Scientist: The target is a plasmid stabilization protein: MTIPCQVKFIDDELEKAFNSLSDEDPVKKAIIRAIQNIREDYQAGEYIPKNKIPKAYLKKYGINNVRVYDLPSAWRLMYTITGSSEIGIISVILDWMNHKDYEKLFGF

The starting minibinder is: SVYEELERQIEELAEEIVREYGMESYEVSRAKGKHYVDVIIIFQRLEGDYIYKILVQAIFDLDEDEPELEITDQEEFRVPRQ

Structure prediction before any mutation:
């Protein structure tokens, strides 16, 4: 059984970057759909082994888990799962990037 | 099977946390990947006007000879009842 969650952006800067994408941008449309799917199943993305995540990336966001949701055209959406005292289980969107940047960062 | 062993380890982990924290119930969510099973366990108990919860995230590495369920994160939080 899938467990629903709320989805948030990590900070206002990222949310502004998302809102600034054209509504016709295929990446924006894909992120909207990904958020909907993650709301319905927080395990919709795939876990990334902690030893594959650069320590600087974990420190940057203050996190200890990262999941990746595959977007069309080999883009990736990264998020983390955590508990929030007023909300419950939430997924926090950290970043999105193309395939080349993703492979450089995580070494796949 | 390796999945039967995973289920035994999930139960063992969950029962340990139930005993340690006095939890009343828990739910397990599993996402099977090519290399890992991504396990999330959410424990809860009533605590006055709140529900006390523990979120456990764990990973089971399918590529290891004798896989063991490894906790990667454990968080406590409280949400209002209704």
């Amino acid at each position: 059984m899938t467990i629903p969650c709320q989805v948030k952006f990590i900070d206002d800067e990222l949310e502004k970057a998302f809102n600034s994408l054209s509504d016709e941008d295929p990446v924006k449309k894909a992120i909207i759909r990904a958020i909907q799917n993650i709301r319905e199943d927080y395990q919709a993305g795939e876990y990334i082994p902690k030893n594959k995540i650069p320590k600087a990336y974990l420190k940057k966001y203050g996190i200890n888990n990262v999941r990746v949701y595959d977007l069309p055209s080999a883009w990736r959406l990264m998020y983390t799962i955590t508990g929030s005292s007023e909300i419950g289980i939430i997924s926090v969107i950290l970043d999105w990037m193309n395939h080349k940047d993703y492979e450089k960062l995580f070494g796949f | 099977s390796v999945y039967e062993e995973l289920e035994r380890q999930i139960e063992e982990l969950a029962e340990e946390i139930v005993r340690e924290y006095g939890m009343e119930s828990y739910e397990v969510s599993r996402a099977k990947g090519k290399h890992y099973v991504d396990v999330i366990i959410i424990f809860q108990r009533l605590e006055g006007d709140y529900i006390y919860k523990i979120l456990v995230q764990a990973i089971f590495d399918l590529d290891e000879d004798e896989p063991e369920l490894e906790i990667t994160d454990q968080e406590e939080f409280r949400v209002p009842r209704q």

Colleague: All the structures and outcomes here come from computer prediction, and none has been tested experimentally.

Scientist: What does E27V/L55F/F77G do? In the binder, Glu27 grazes target Ile3, Leu55 packs against target Thr82 and Ile89, and Phe77 rests on target Gly83, Ser84, Gly88 and Ile89.

Colleague: Predicted affinity drops sharply, and no reliable complex emerges. Glycine removes a broad packing surface and suits strands poorly, which may matter, though the other mutations could contribute.

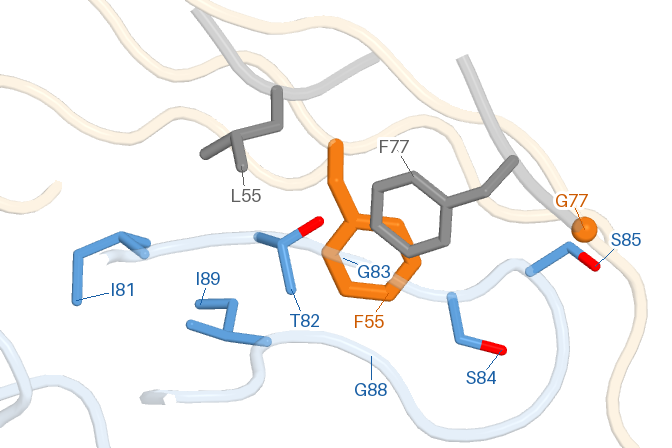
Binder mutations L55F and F77G near target Thr82, Gly83 and Ile89, with old side chains gray, new ones orange and target residues blue. Only one of the repeated predictions is pictured each time, with dashes for its possible hydrogen bonds; the discussion ignores those that don't recur across predictions.

Scientist: And V39N/I40K? Binder Val39 hardly reaches target Gln43, while its neighbor Ile40 packs against target Tyr42 and Gln43.

Colleague: The pair is predicted to weaken binding greatly, leaving the docking uncertain. Burying a charge against target Tyr42 could be costly, and asparagine supports a strand less well than valine.

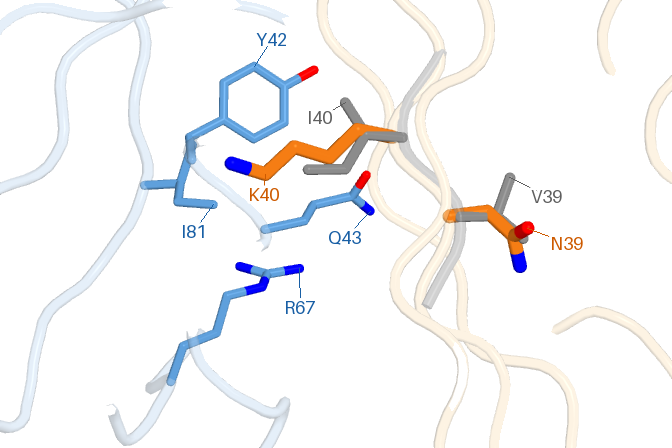
V39N/I40K overlaid on the incumbent's pose, with target Tyr42, Gln43, Arg67 and Ile81.

Scientist: How about K53M? Binder Lys53 sits on the third strand, with no consistent target contact.

Colleague: Predicted binding is greatly reduced, with no dependable placement on the target. The contacts don't explain it; an indirect effect on the binder's sheet is possible.

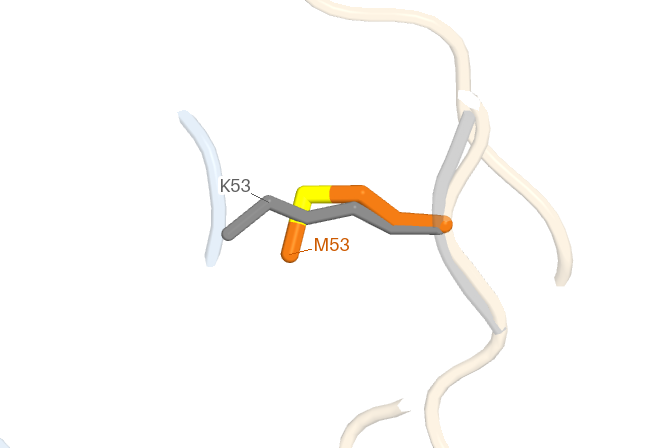
K53M overlaid on the incumbent's pose, with no target residue close enough to draw.

Scientist: Take Y36I/I42W/I59L. Binder Tyr36 lies against target Pro49, binder Ile42 against target Ile3, Tyr42 and Ile89, and binder Ile59 against target Tyr47.

Colleague: Predicted affinity is far lower, and the complex is poorly defined. Tryptophan may be too bulky for that hydrophobic patch, but three packing residues change together.

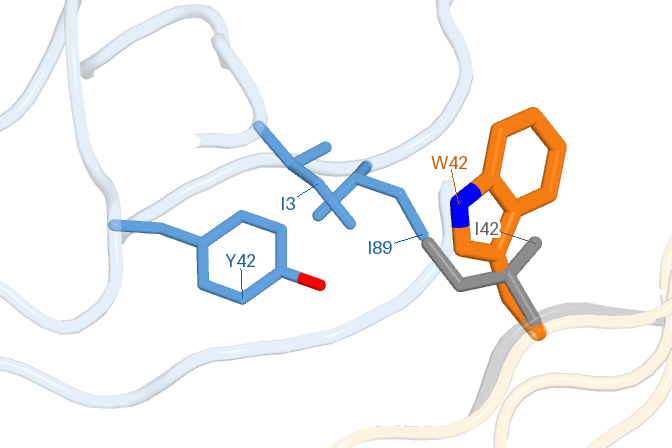
I42W overlaid on the incumbent's pose, with target Ile3, Tyr42 and Ile89.

Scientist: What about I40K/D73R? Besides changing Ile40 beside target Tyr42 and Gln43, it replaces binder Asp73, which packs against and hydrogen-bonds to target Asn64.

Colleague: This is predicted to weaken binding severely, without a credible pose. Both I40K mutants fare badly, consistent with a hydrophobic requirement there, although neither isolates it. Arginine also cannot accept hydrogen bonds as aspartate does.

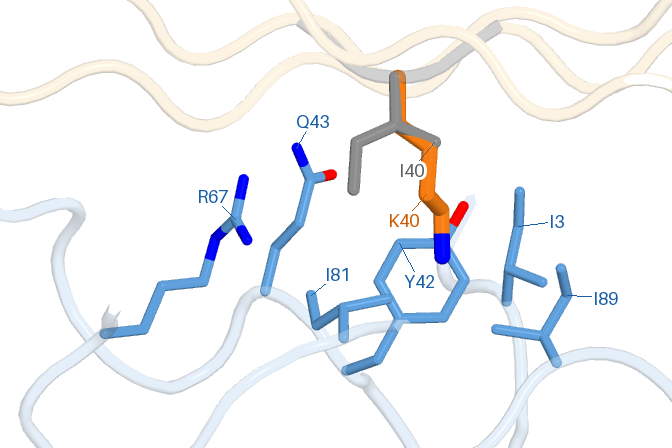
I40K overlaid on the incumbent's pose, near target Tyr42, Gln43 and Arg67.

Scientist: What happens with Y36F alone? The binder's tyrosine, on the second strand, touches target Pro49.

Colleague: Predicted affinity decreases steeply, and the docking becomes unreliable. Only a hydroxyl is removed, so it seems to matter, though packing against proline doesn't reveal why.

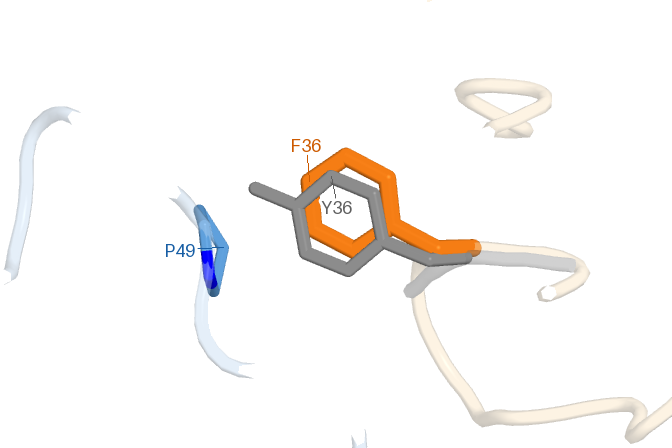
Binder mutation Y36F beside target Pro49.

Scientist: Consider E27Q/R30V/I51T. Binder Glu27 and Arg30 only brush target Ile3 and Gln43, respectively, and binder Ile51 has no stable contact.

Colleague: Predicted binding is improved, making this the incumbent. Binder Gln27 now packs against target Ile3, and binder Asp38 gains packing against target Gln43. Val30 stays marginal and Thr51 stays off the interface. Neutral glutamine may sit more easily beside a hydrophobic residue, and valine favors strands, but their contributions can't be separated.

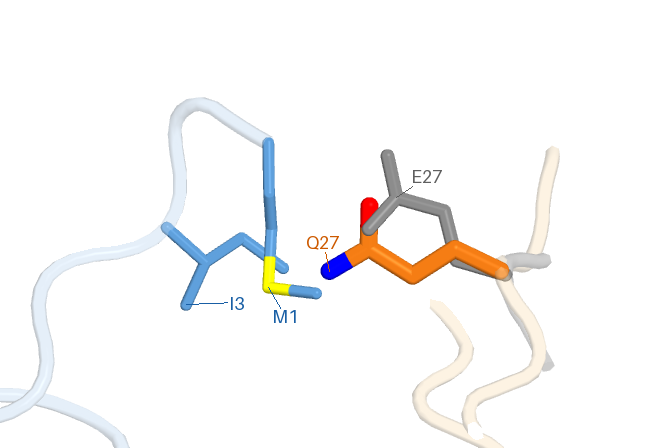
Binder mutation E27Q near target Met1 and Ile3.

Scientist: On that incumbent, what does K53N/D65E do? Neither binder Lys53 nor Asp65, in a loop, touches the target consistently.

Colleague: Predicted affinity falls a long way, with no trustworthy complex. Again the contacts offer no explanation, though this mutant shares the loss of Lys53 with K53M.

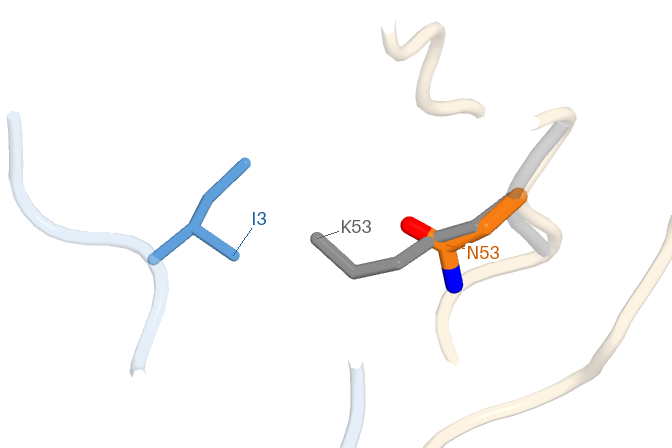
K53N overlaid on the incumbent's pose, with target Ile3.

Scientist: And A31L/E75M/V79L? Binder Ala31 packs against target Gln43. Binder Glu75 rests on target Thr82 and hydrogen-bonds to it and the Gly83 backbone, while binder Val79 skims target Ser84 through Gly88.

Colleague: Predicted binding is much reduced, and the pose is unresolved. Methionine cannot reproduce those hydrogen bonds, and leucine might crowd target Gln43. Either could contribute.

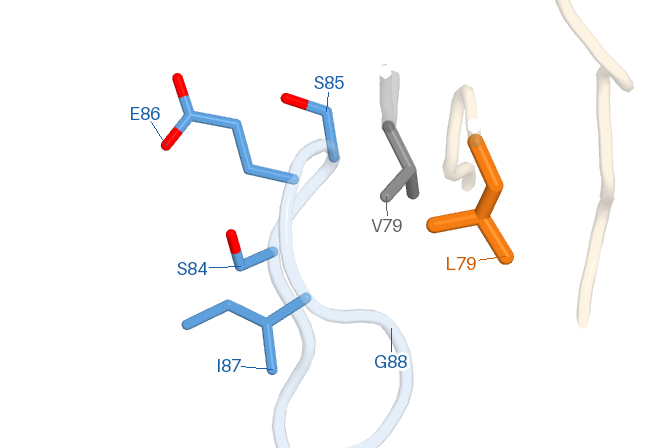
Binder mutation V79L beside the target stretch from Ser84 to Gly88.

Scientist: How does K53G/D73S fare? Binder Lys53 has no regular partner, whereas binder Asp73 bonds to target Asn64.

Colleague: Its predicted affinity is much lower, with no convincing docking. Glycine could loosen the strand, and serine may be too short to reach target Asn64. Lys53 now looks sensitive to varied replacements, although only methionine is tested alone.

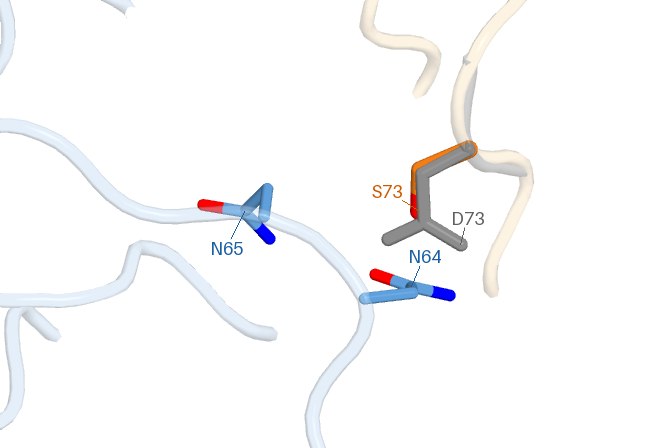
D73S overlaid on the incumbent's pose, with target Asn64 and Asn65.

Scientist: What of I40L/I59M? These binder isoleucines pack against target Tyr42 and Gln43, and against target Tyr47, respectively.

Colleague: Predicted affinity decreases, though less drastically. Both replacements keep those partners, and binder Ser29 gains a hydrogen bond to the target's Met1 backbone, but binder Ile42 loses its packing against target Tyr42. Shape may therefore matter as well as hydrophobicity.

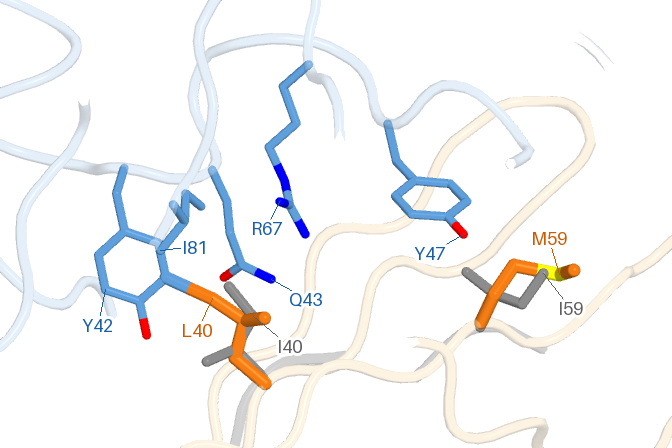
Binder mutations I40L/I59M near target Tyr42, Gln43 and Tyr47.

Scientist: Then there is S29N/E75N. Binder Ser29 hydrogen-bonds to target Tyr42 and, through its backbone, to Gln43. Binder Glu75 engages target Thr82 and Gly83.

Colleague: The pair is predicted to strengthen binding and becomes the incumbent. Binder Asn29 makes only glancing contact, while Asn75 keeps just the hydrogen bond to target Thr82. Binder Asp73 gains a bond to target Asn65, the binder's Arg78 backbone bonds to target Ser85, and binder Phe77 packs against target Ser84. Binder Asp38, Ile42 and Leu55 lose some packing. Perhaps the shorter residue at 75 lets the fourth strand settle closer, but neither mutation is isolated.

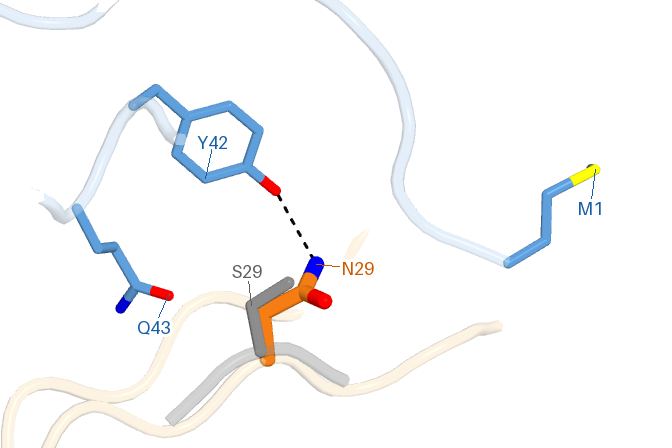
Binder mutation S29N near target Met1, Tyr42 and Gln43.

Scientist: Building on that, what about I59K/R78K? Binder Ile59 contacts target Tyr47, and the binder's Arg78 backbone hydrogen-bonds to target Ser85 and the Glu86 backbone.

Colleague: Predicted binding is greatly reduced, and no clear pose remains. Lysine at 78 could in principle keep those backbone bonds, so I suspect the charge replacing hydrophobic packing at 59.

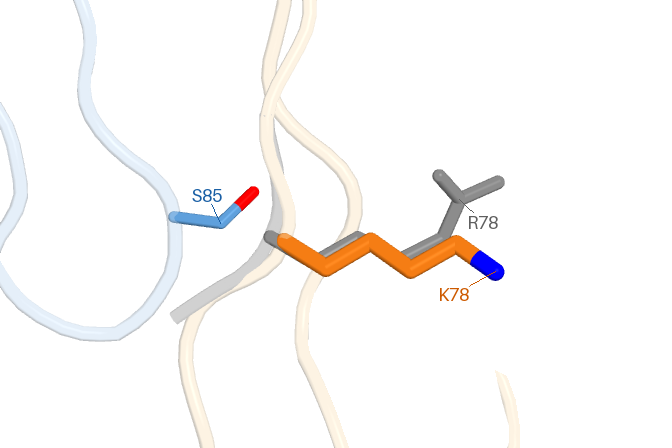
R78K overlaid on the incumbent's pose, with target Ser85.

Scientist: What does G33K do? Binder Gly33 lies in a loop, without a persistent target contact.

Colleague: Predicted affinity increases, so this becomes the incumbent. Binder Lys33 packs against target Glu46, forms a salt bridge with it, and hydrogen-bonds to the target backbone at Gln43 and Gly45. Binder Tyr36 leaves target Pro49, packs against Tyr47, and bonds to Glu46 and the Tyr47 backbone. This mutation alone accounts for the gain, probably because a long, positive side chain can reach both the acid and nearby carbonyls.

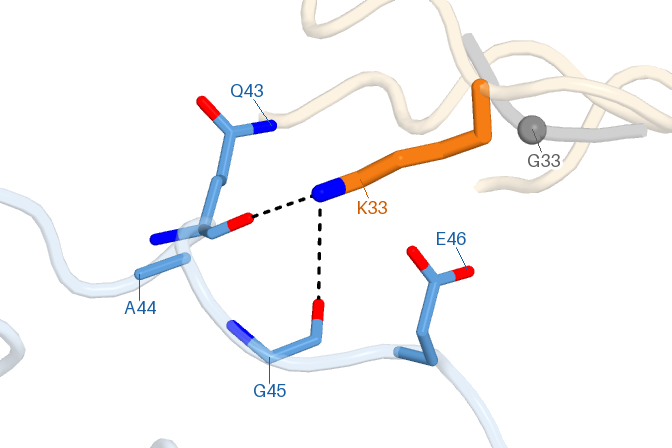
Binder mutation G33K beside target Gln43, Ala44, Gly45 and Glu46.

Scientist: And Q57F/F77M? Binder Gln57 hydrogen-bonds to target Arg67 and the Ile81 backbone, and packs against Ile81. Binder Phe77 covers target Gly83, Ser84, Ser85 and Gly88.

Colleague: Predicted affinity is far lower, and the binder shifts. Its Phe57 packs against target Tyr42, Ile81 and Ile89, while Met77 retains only target Ser85 and Gly88. Other contacts appear, including binder Ile40 against target Ile3, but binder Asn29 and Ala31 lose interactions with target Gln43, and Lys33 stops packing against target Glu46. The added hydrophobic contact apparently cannot repay the lost hydrogen bonds and flat ring.

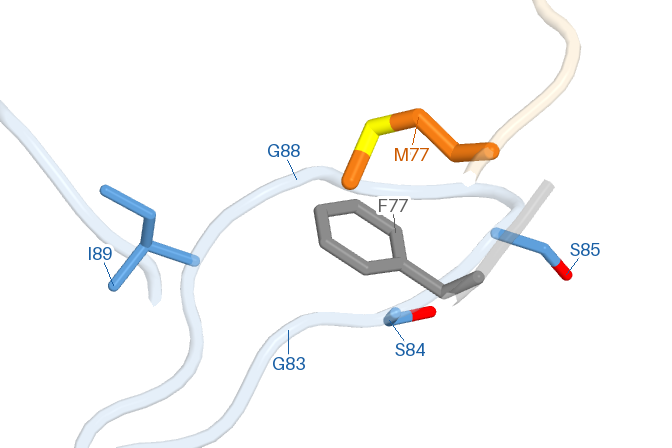
Binder mutation F77M near target Gly83, Ser84, Ser85 and Gly88.

Scientist: How about V39F/I59R/V79A? Binder Val39 grazes target Gln43, binder Ile59 packs against target Tyr47, and binder Val79 lightly touches the target around Glu86.

Colleague: Together they are predicted to weaken binding heavily, with no well-defined complex. As with I59K, a charge replaces hydrophobic packing, though changing the valines could also disturb the sheet.

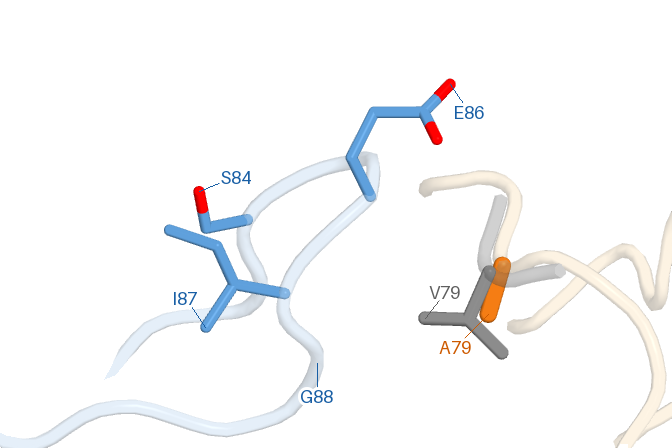
V79A overlaid on the incumbent's pose, with target Ser84, Glu86, Ile87 and Gly88.

Scientist: Which design comes out best overall?

Colleague: The incumbent carrying E27Q/S29N/R30V/G33K/I51T/E75N. Its interface is modelled with confidence, and its predicted affinity is far higher than the starting design's. Its sequence is: SVYEELERQIEELAEEIVREYGMESYQVNVAKKKHYVDVIIIFQRLEGDYTYKILVQAIFDLDEDEPELEITDQNEFRVPRQ

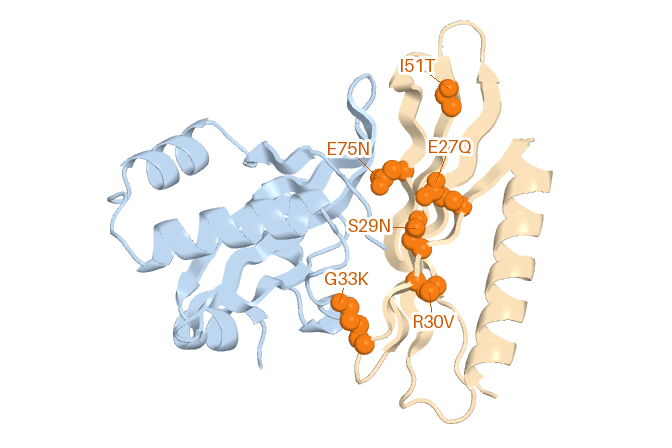
The final complex, with the target pale blue, the binder pale orange and side chains that differ from the start as orange spheres.

Scientist: So what does this target want from a binder?

Colleague: The predictions favor a sheet that combines closely fitted hydrophobic residues with well-placed polar ones. They favor binder isoleucines at 40, 42 and 59, against target Tyr42, Ile89 and Tyr47 respectively, with Leu55 against target Thr82 and a flat Phe77 over target Gly83 and Gly88.

Among polar contacts, the clearest evidence supports binder Lys33 and Tyr36, which both engage target Glu46. The best design also pairs binder Asp38 and Gln57 with target Arg67, binder Asp73 with target Asn64 and Asn65, and binder Asn75 with target Thr82, while the binder's Arg78 backbone bonds to target Ser85 and Glu86.

The predictions disfavor removing the binder's Tyr36 hydroxyl or replacing its Lys53, despite that lysine's lack of steady contact. They also argue against charges at binder positions 40 and 59, extra bulk at 42, and nonpolar replacements at 57 and 75, though those warnings are less certain because they rest on combined mutations.